The starting design is a two-helix minibinder that lies against a mostly helical face of a DUF4142 domain-containing protein from Armatimonadota.

Target sequence: MSRWMCVVSVLLLGGCGSDSSKAGVSAPASSPPTSMGSPATPEERLFESLRSAAFQFAASVTGIESSLEEARGLAASSAVSAETKEALADVIDYLDSAGSIVSELTDIVPSRSDLAVQFKNYKKKRESHALTAEDALADLQECRGLLSSIVESTPVGRASGVEHLLSVIEVNIQDVEGALRTLTEDLD

Starting binder sequence: SRLEQYKALYNTKVSQLAGAKERYKAAMKIEPGSKKIDGEFDRSAHKREKAINLMTIFIEEELAQ

Predicted structure:
Amino acid sequence: MSRWMCVVSVLLLGGCGSDSSKAGVSAPASSPPTSMGSPATPEERLFESLRSAAFQFAASVTGIESSLEEARGLAASSAVSAETKEALADVIDYLDSAGSIVSELTDIVPSRSDLAVQFKNYKKKRESHALTAEDALADLQECRGLLSSIVESTPVGRASGVEHLLSVIEVNIQDVEGALRTLTEDLD
Amino acid sequence: SRLEQYKALYNTKVSQLAGAKERYKAAMKIEPGSKKIDGEFDRSAHKREKAINLMTIFIEEELAQ
């Protein structure tokens, strides 16, 4: 714990305005004891679904931004053809779009008190967030299609940079699909 | 455990951002004052730092339980 906390503290020195406070984590003392192995309430399940998805989206956006950096590097390389550079320009646009969408999806977790007061509203918003995640997924799938086409039209051994980018994009897709699954799982 | 998974993923993402910062510094030595490279890096770093900050919050919440 202490080594982990030291690493976390050092990283936060240059961060943007953070709301990382233990006060924001203080769950009210509940009358029903959950320590007895009771099933989570519908509100607890909705909160955990949104919280888990937000964490998955946070991890996904960093992966997408890494793919974006890699795509820009390939597009600037003298080793790729002009046709490949044109396709990579489209890939870059789709990755930038997907990264922006997923970055917005990291902000979906309300306070526990807001969720309790507006449960049906947040349950509805969860459905809307899933649709938004599908838009990001569609952008990533366009990237996969464009990169697959490049790999198929390029002689073996001459597409290694594009093949690597394609493999990372497939991981980005899997990550967004996982978060989408979290947002669409039955809460009952 | 969920906390171990959060920590491992967090550590990976922090390392990747540090690498991106080093590559940005190298690119600026080759093309000093490039507004294109600055803009691309700033937009990407903002998204990555926001995401890492959220992961930190989640990990701190898990540690408090």

All structures are predicted, and each effect described rests on a computed assessment of the interface, not on measurement. The binder's Y6, L9, A51, M55 and F58 cover a nonpolar patch formed by the target's A54, F55, A58 and A59. Around it, the binder's R23, R43, K47, R48 and K50 pair with acidic target residues, while its E40, E61 and E62 pair with arginines. Each mutant is made from, and compared with, the incumbent, the best design so far.

L54S/T56V/I57H is predicted to impair binding. The binder's L54 packs against the target's T106, which the smaller serine only grazes, and V56 loses the threonine's contact with the target's L12. Position 57 makes no steady contact either way. The pose shifts, and lost packing is a plausible cause of the decline.

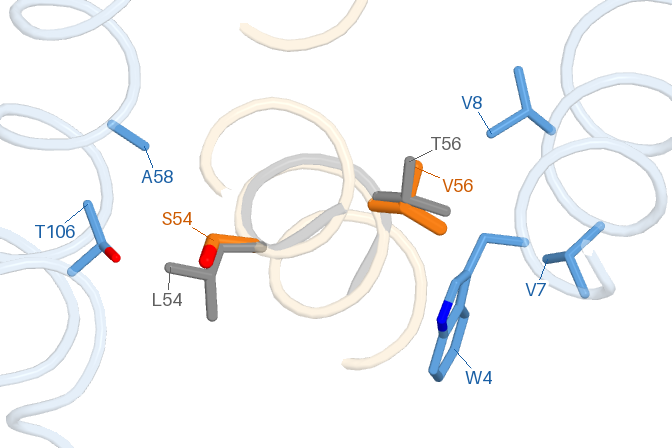
L54S and T56V near the target's A58 and T106, with old side chains gray, new ones orange and target residues blue. In every panel, a dashed line is a polar contact in that particular model; the text goes by what most predictions agree on, which may be fewer bonds.

Should K7A/E40H/L63F be made, recognition of the target is predicted to deteriorate sharply. The mutant cannot be placed with confidence. Of the replaced residues, only E40 engages the target, through a salt bridge to R72 that histidine cannot reproduce. That loss is the natural suspect, although it is not tested alone.

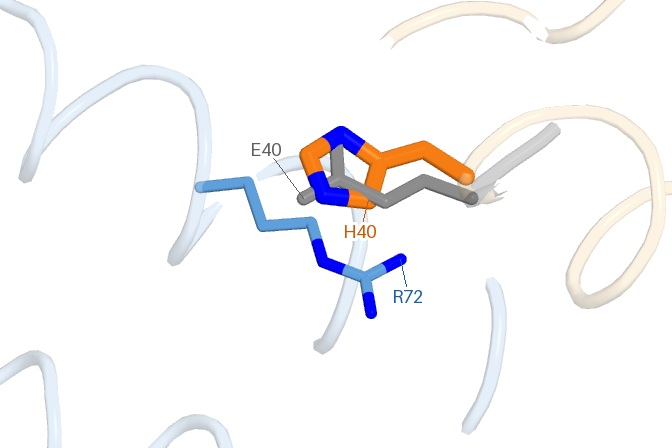
E40H beside the target's R72, overlaid on the earlier pose.

If the binder is given A20N/K50V, it is expected to bind far worse. Again no reliable pose emerges. Valine cannot supply K50's salt bridge to the target's D107 or its hydrogen bond to the backbone of S103. Asparagine also adds bulk where A20 brushes the target's E69, so either substitution could be responsible.

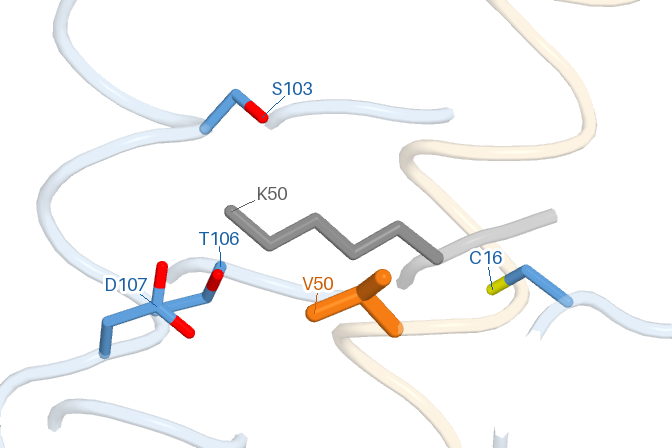
K50V near the target's S103, T106 and D107, overlaid on the earlier pose.

Y6Q/S44N weakens predicted binding. The binder's Y6 rests on the target's F55, and its S44 hydrogen-bonds to E65. The mutant adopts a different pose, with Q6 against the target's M36 and N44 merely packing on E65. The aromatic pairing and the short hydrogen bond may both help hold the original register.

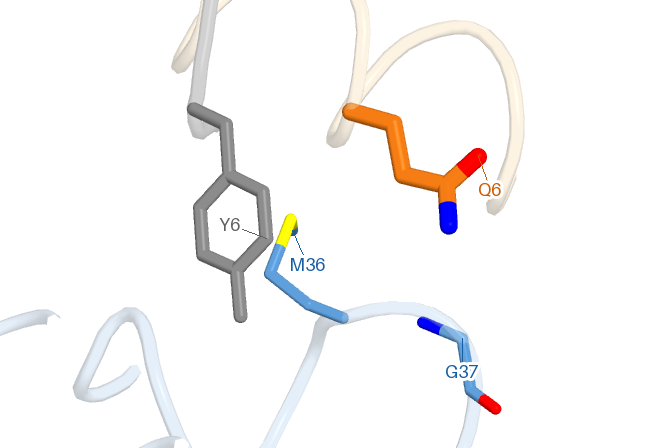
Y6Q with the target's M36 and G37, the old binder overlaid on the new pose.

With V14W/R43H/M55L, recognition is expected to deteriorate greatly. No dependable pose is found. Histidine lacks the reach and steady charge with which R43 pairs with the target's D96, and branched leucine may fit the target's F55 and A58 less well than flexible methionine. V14 has no steady target contact, though tryptophan there could disturb the binder itself.

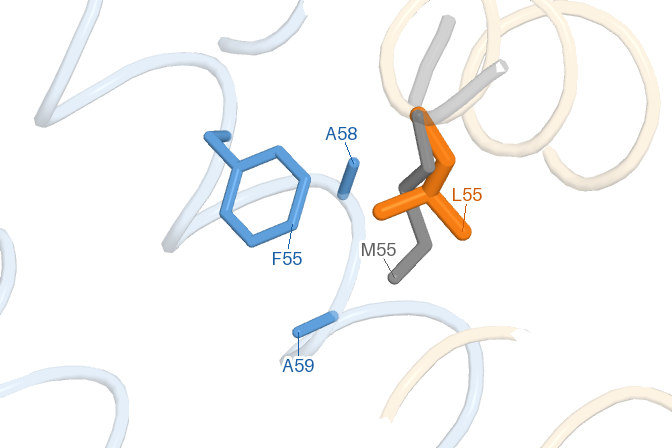
M55L near the target's F55, A58 and A59, overlaid on the earlier pose.

Given K7E/I57L, the binder is predicted to bind worse. Neither position touches the target steadily before or after, so direct contacts do not explain this. The pose nevertheless shifts, and the binder loses R23's salt bridge to E69 and K13's hydrogen bonds to A59 and T62.

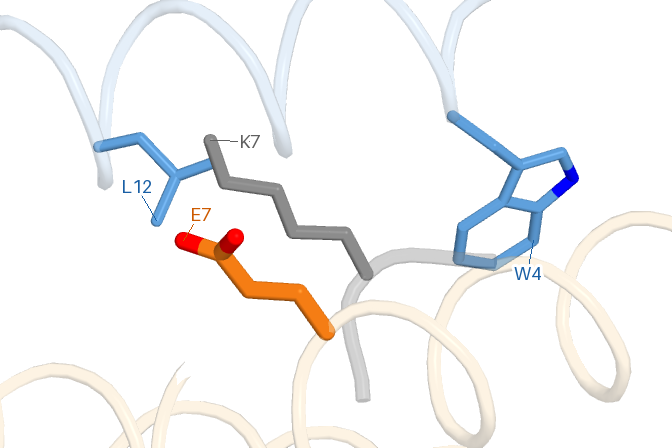
K7E with the target's W4 and L12.

K7R/F58Y/E60G is expected to impair binding. Y58 keeps the phenylalanine's contacts with the target's R51, A54 and F55, adding packing on V109 and a hydrogen bond to the T106 backbone. Yet the binder's K47 loses its bridge to D96, and K13 its hydrogen bonds. R7 and G60 make no steady contact, but glycine may loosen the helix and outweigh any local gain.

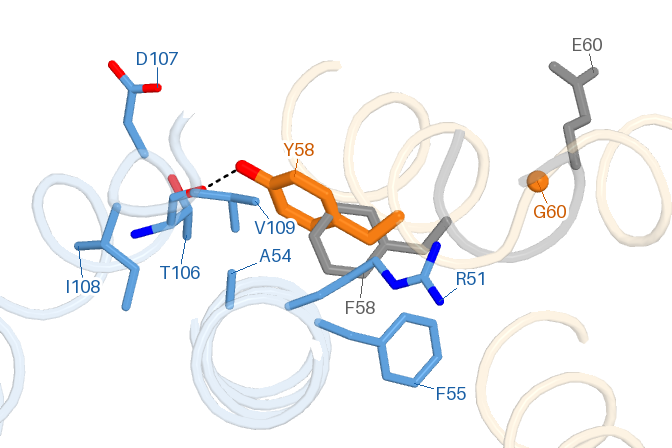
F58Y and E60G near the target's R51, F55, T106 and V109, the old binder overlaid on the new pose.

Should R23D/R43I be made, recognition is predicted to decline. The arginines form salt bridges with the target's E69 and D96, respectively, and their replacements barely reach the target in what is now a different pose. Reversing one charge and removing the other presumably spoils the match to this acidic surface.

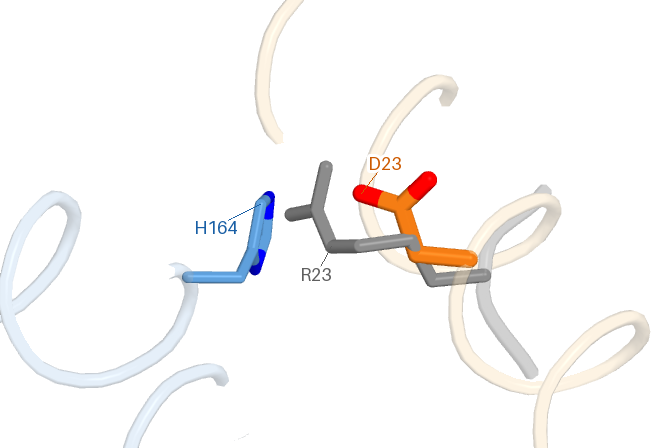
R23D with the target's H164, the old binder overlaid on the new pose.

If the binder is given K47R/R48Y, it is expected to bind better. R47 retains the lysine's salt bridges to the target's E65 and D96 and its hydrogen bond to S100, a network that suits the broad guanidinium group. Y48 still packs on E65 but gives up the arginine's bridge to E69. As the pose shifts, the binder's Y6 gains packing on R51 and its L9 on A58. The credit cannot be divided, and both substitutions enter the incumbent.

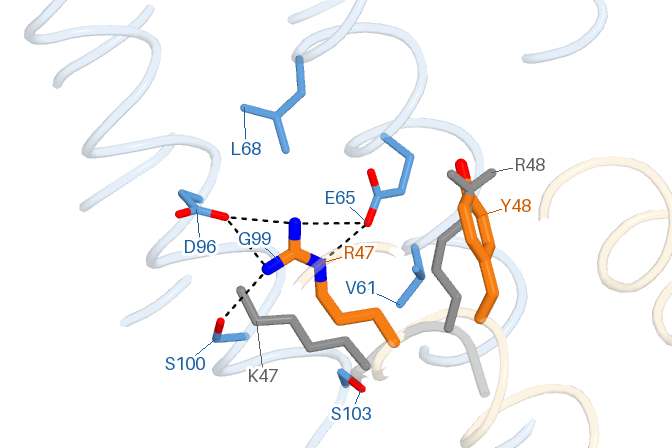
K47R and R48Y near the target's E65, D96 and S100, the old binder overlaid on the new pose.

R47N/K50H/A51V severely impairs modelled binding. N47 hydrogen-bonds to the target's E65 and S103 but forms no salt bridge. H50 exchanges the lysine's bridge, which in the incumbent goes to E104, for contacts with T106 and D107. V51 packs more closely on the target's A58, apparently too little to offset the lost charge pairing.

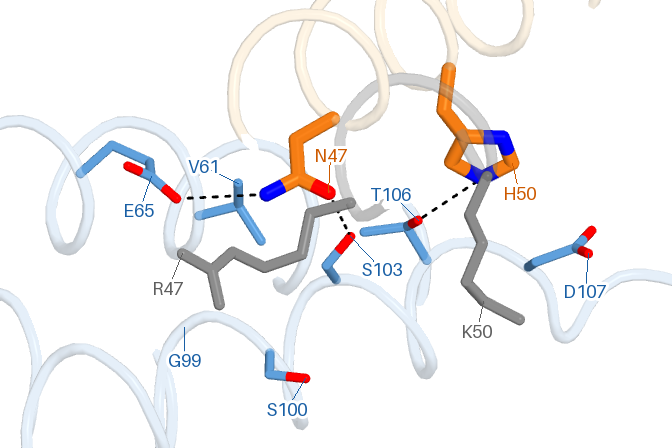
R47N and K50H near the target's E65, S103, T106 and D107.

Should L9F/R43I be made, recognition is expected to deteriorate markedly. F9 touches the same target residues as leucine, F55, A58 and A59, but its bulk may displace the first helix, whose Q16 loses hold of T62. I43 forfeits the salt bridge to D96. Every mutant lacking R43 has fared worse, though always with other substitutions present.

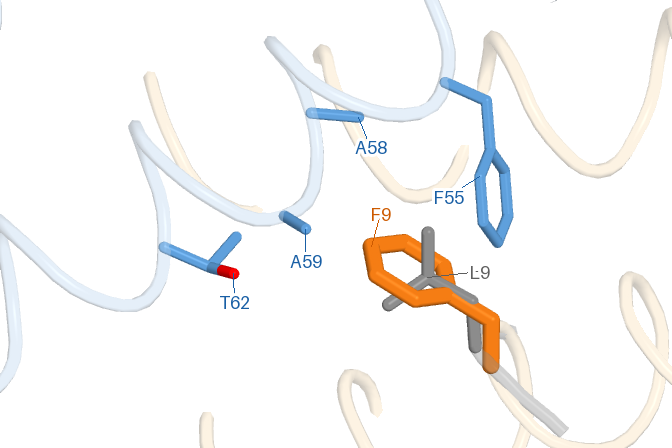
L9F against the target's F55, A58 and A59, the old binder overlaid on the new pose.

Given T12V/K50M/I57K, the binder is predicted to bind about the same. V12, like threonine, only skims the target's T62. M50 replaces the salt bridge to E104 with packing on S103 and E104, while the previously disengaged position 57 gains a hydrogen bond to the target's V109 backbone. Charge at position 50 thus seems dispensable here, although gains and losses may cancel.

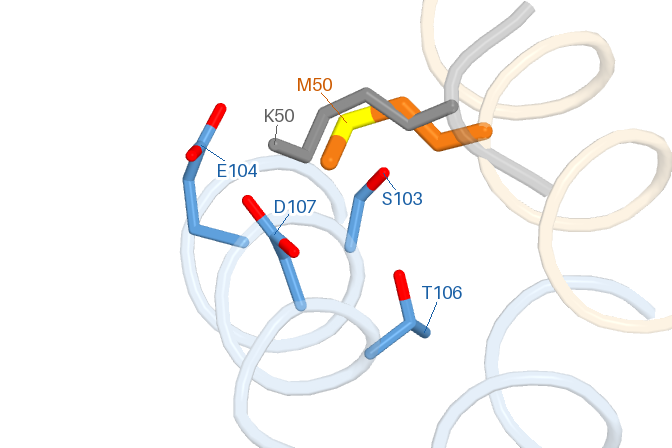
K50M near the target's S103 and E104.

T12V/K13L/I57K is predicted to improve binding greatly. The binder's K13 hydrogen-bonds to the target's T62 and A58 backbone. In the mutant, L13 and V12 both pack on T62, Q16 moves its hydrogen bond to that residue's backbone, and K57 barely reaches V109. Nonpolar side chains may suit the threonine's methyl group and avoid the cost of partly burying a charge. Comparison with the preceding mutant points to K13L, but the two also differ at position 50. All three substitutions are carried forward.

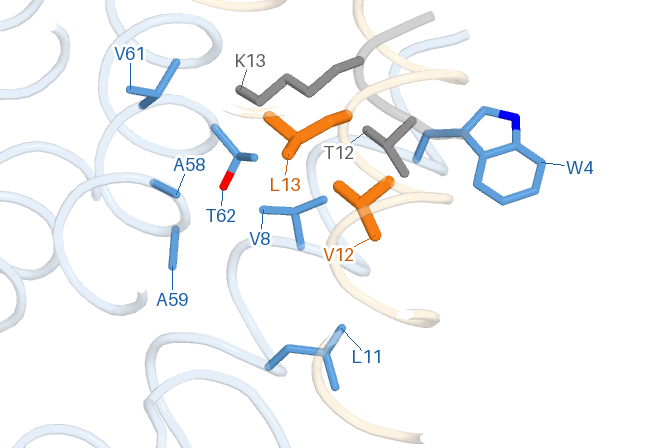
K13L and T12V near the target's A58, V61 and T62.

With L9V/Q65F, recognition is predicted to continue essentially unaltered. V9 keeps the target's F55 and A59 but loses A58, while the binder's L13 gains packing on V61, perhaps in compensation. The binder's terminal residue makes no steady contact in either form. The incumbent is retained.

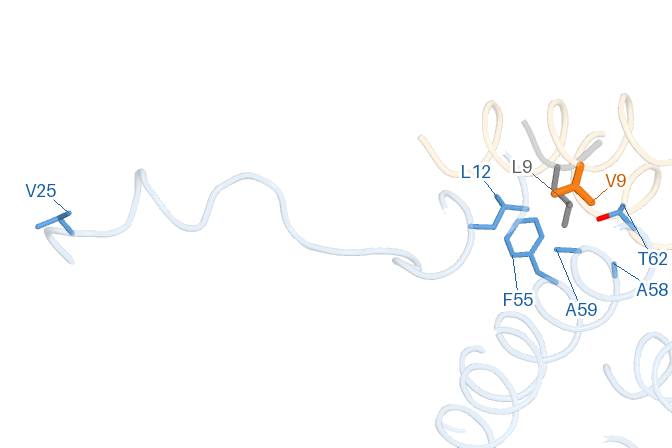
L9V near the target's F55, A58 and A59.

If the binder is given S44P/L54H/E61P, it is expected to bind far worse. P44 loses the serine's hydrogen bond to the target's E65, and P61 loses the salt bridge to R51. H54 leaves the target's A54 and hydrogen-bonds to D107 while still packing on T106. Both prolines fall within the second helix and may well distort it.

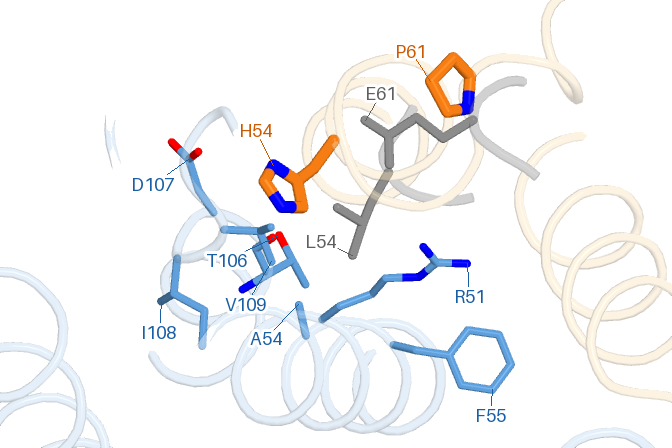
L54H and E61P near the target's R51, A54, T106 and D107.

The best design overall carries T12V/K13L/K47R/R48Y/I57K. Its interface is modelled with confidence, and it is predicted to bind far better than the starting design.

Final binder sequence: SRLEQYKALYNVLVSQLAGAKERYKAAMKIEPGSKKIDGEFDRSAHRYEKAINLMTKFIEEELAQ

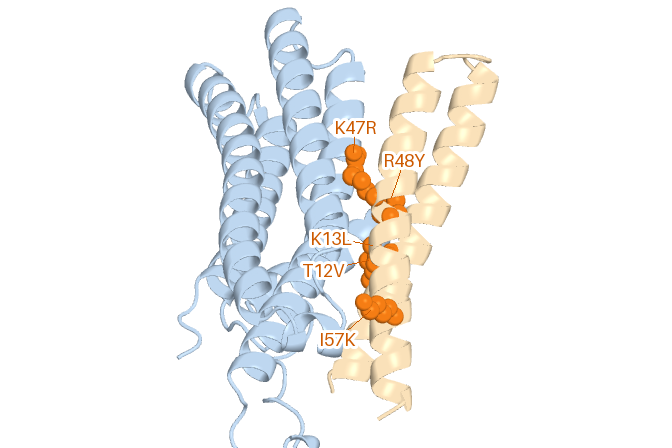
The final complex, with the target pale blue, the binder pale orange and side chains that differ from the start as orange spheres.

The predictions favor a nonpolar center with a charge-matched rim, though they support combinations more firmly than single residues. The binder's Y6, M55 and F58 cover the target's F55, helped by leucine or valine at position 9. Aliphatic side chains at binder positions 12 and 13 suit the target's T62, and leucine at 54 suits A54 and T106.

At the rim, the favored binder presents arginines at 23, 43 and 47 to the target's E69, D96 and E65, with S44 and Y48 also meeting E65. Binder position 50 takes a long side chain, lysine or possibly methionine, beside the target's E104. Glutamates at binder positions 40, 61 and 62 answer the target's R72 and R51. The predictions disfavor removing or reversing most of these charges, placing phenylalanine at position 9, and putting proline or glycine into the second helix.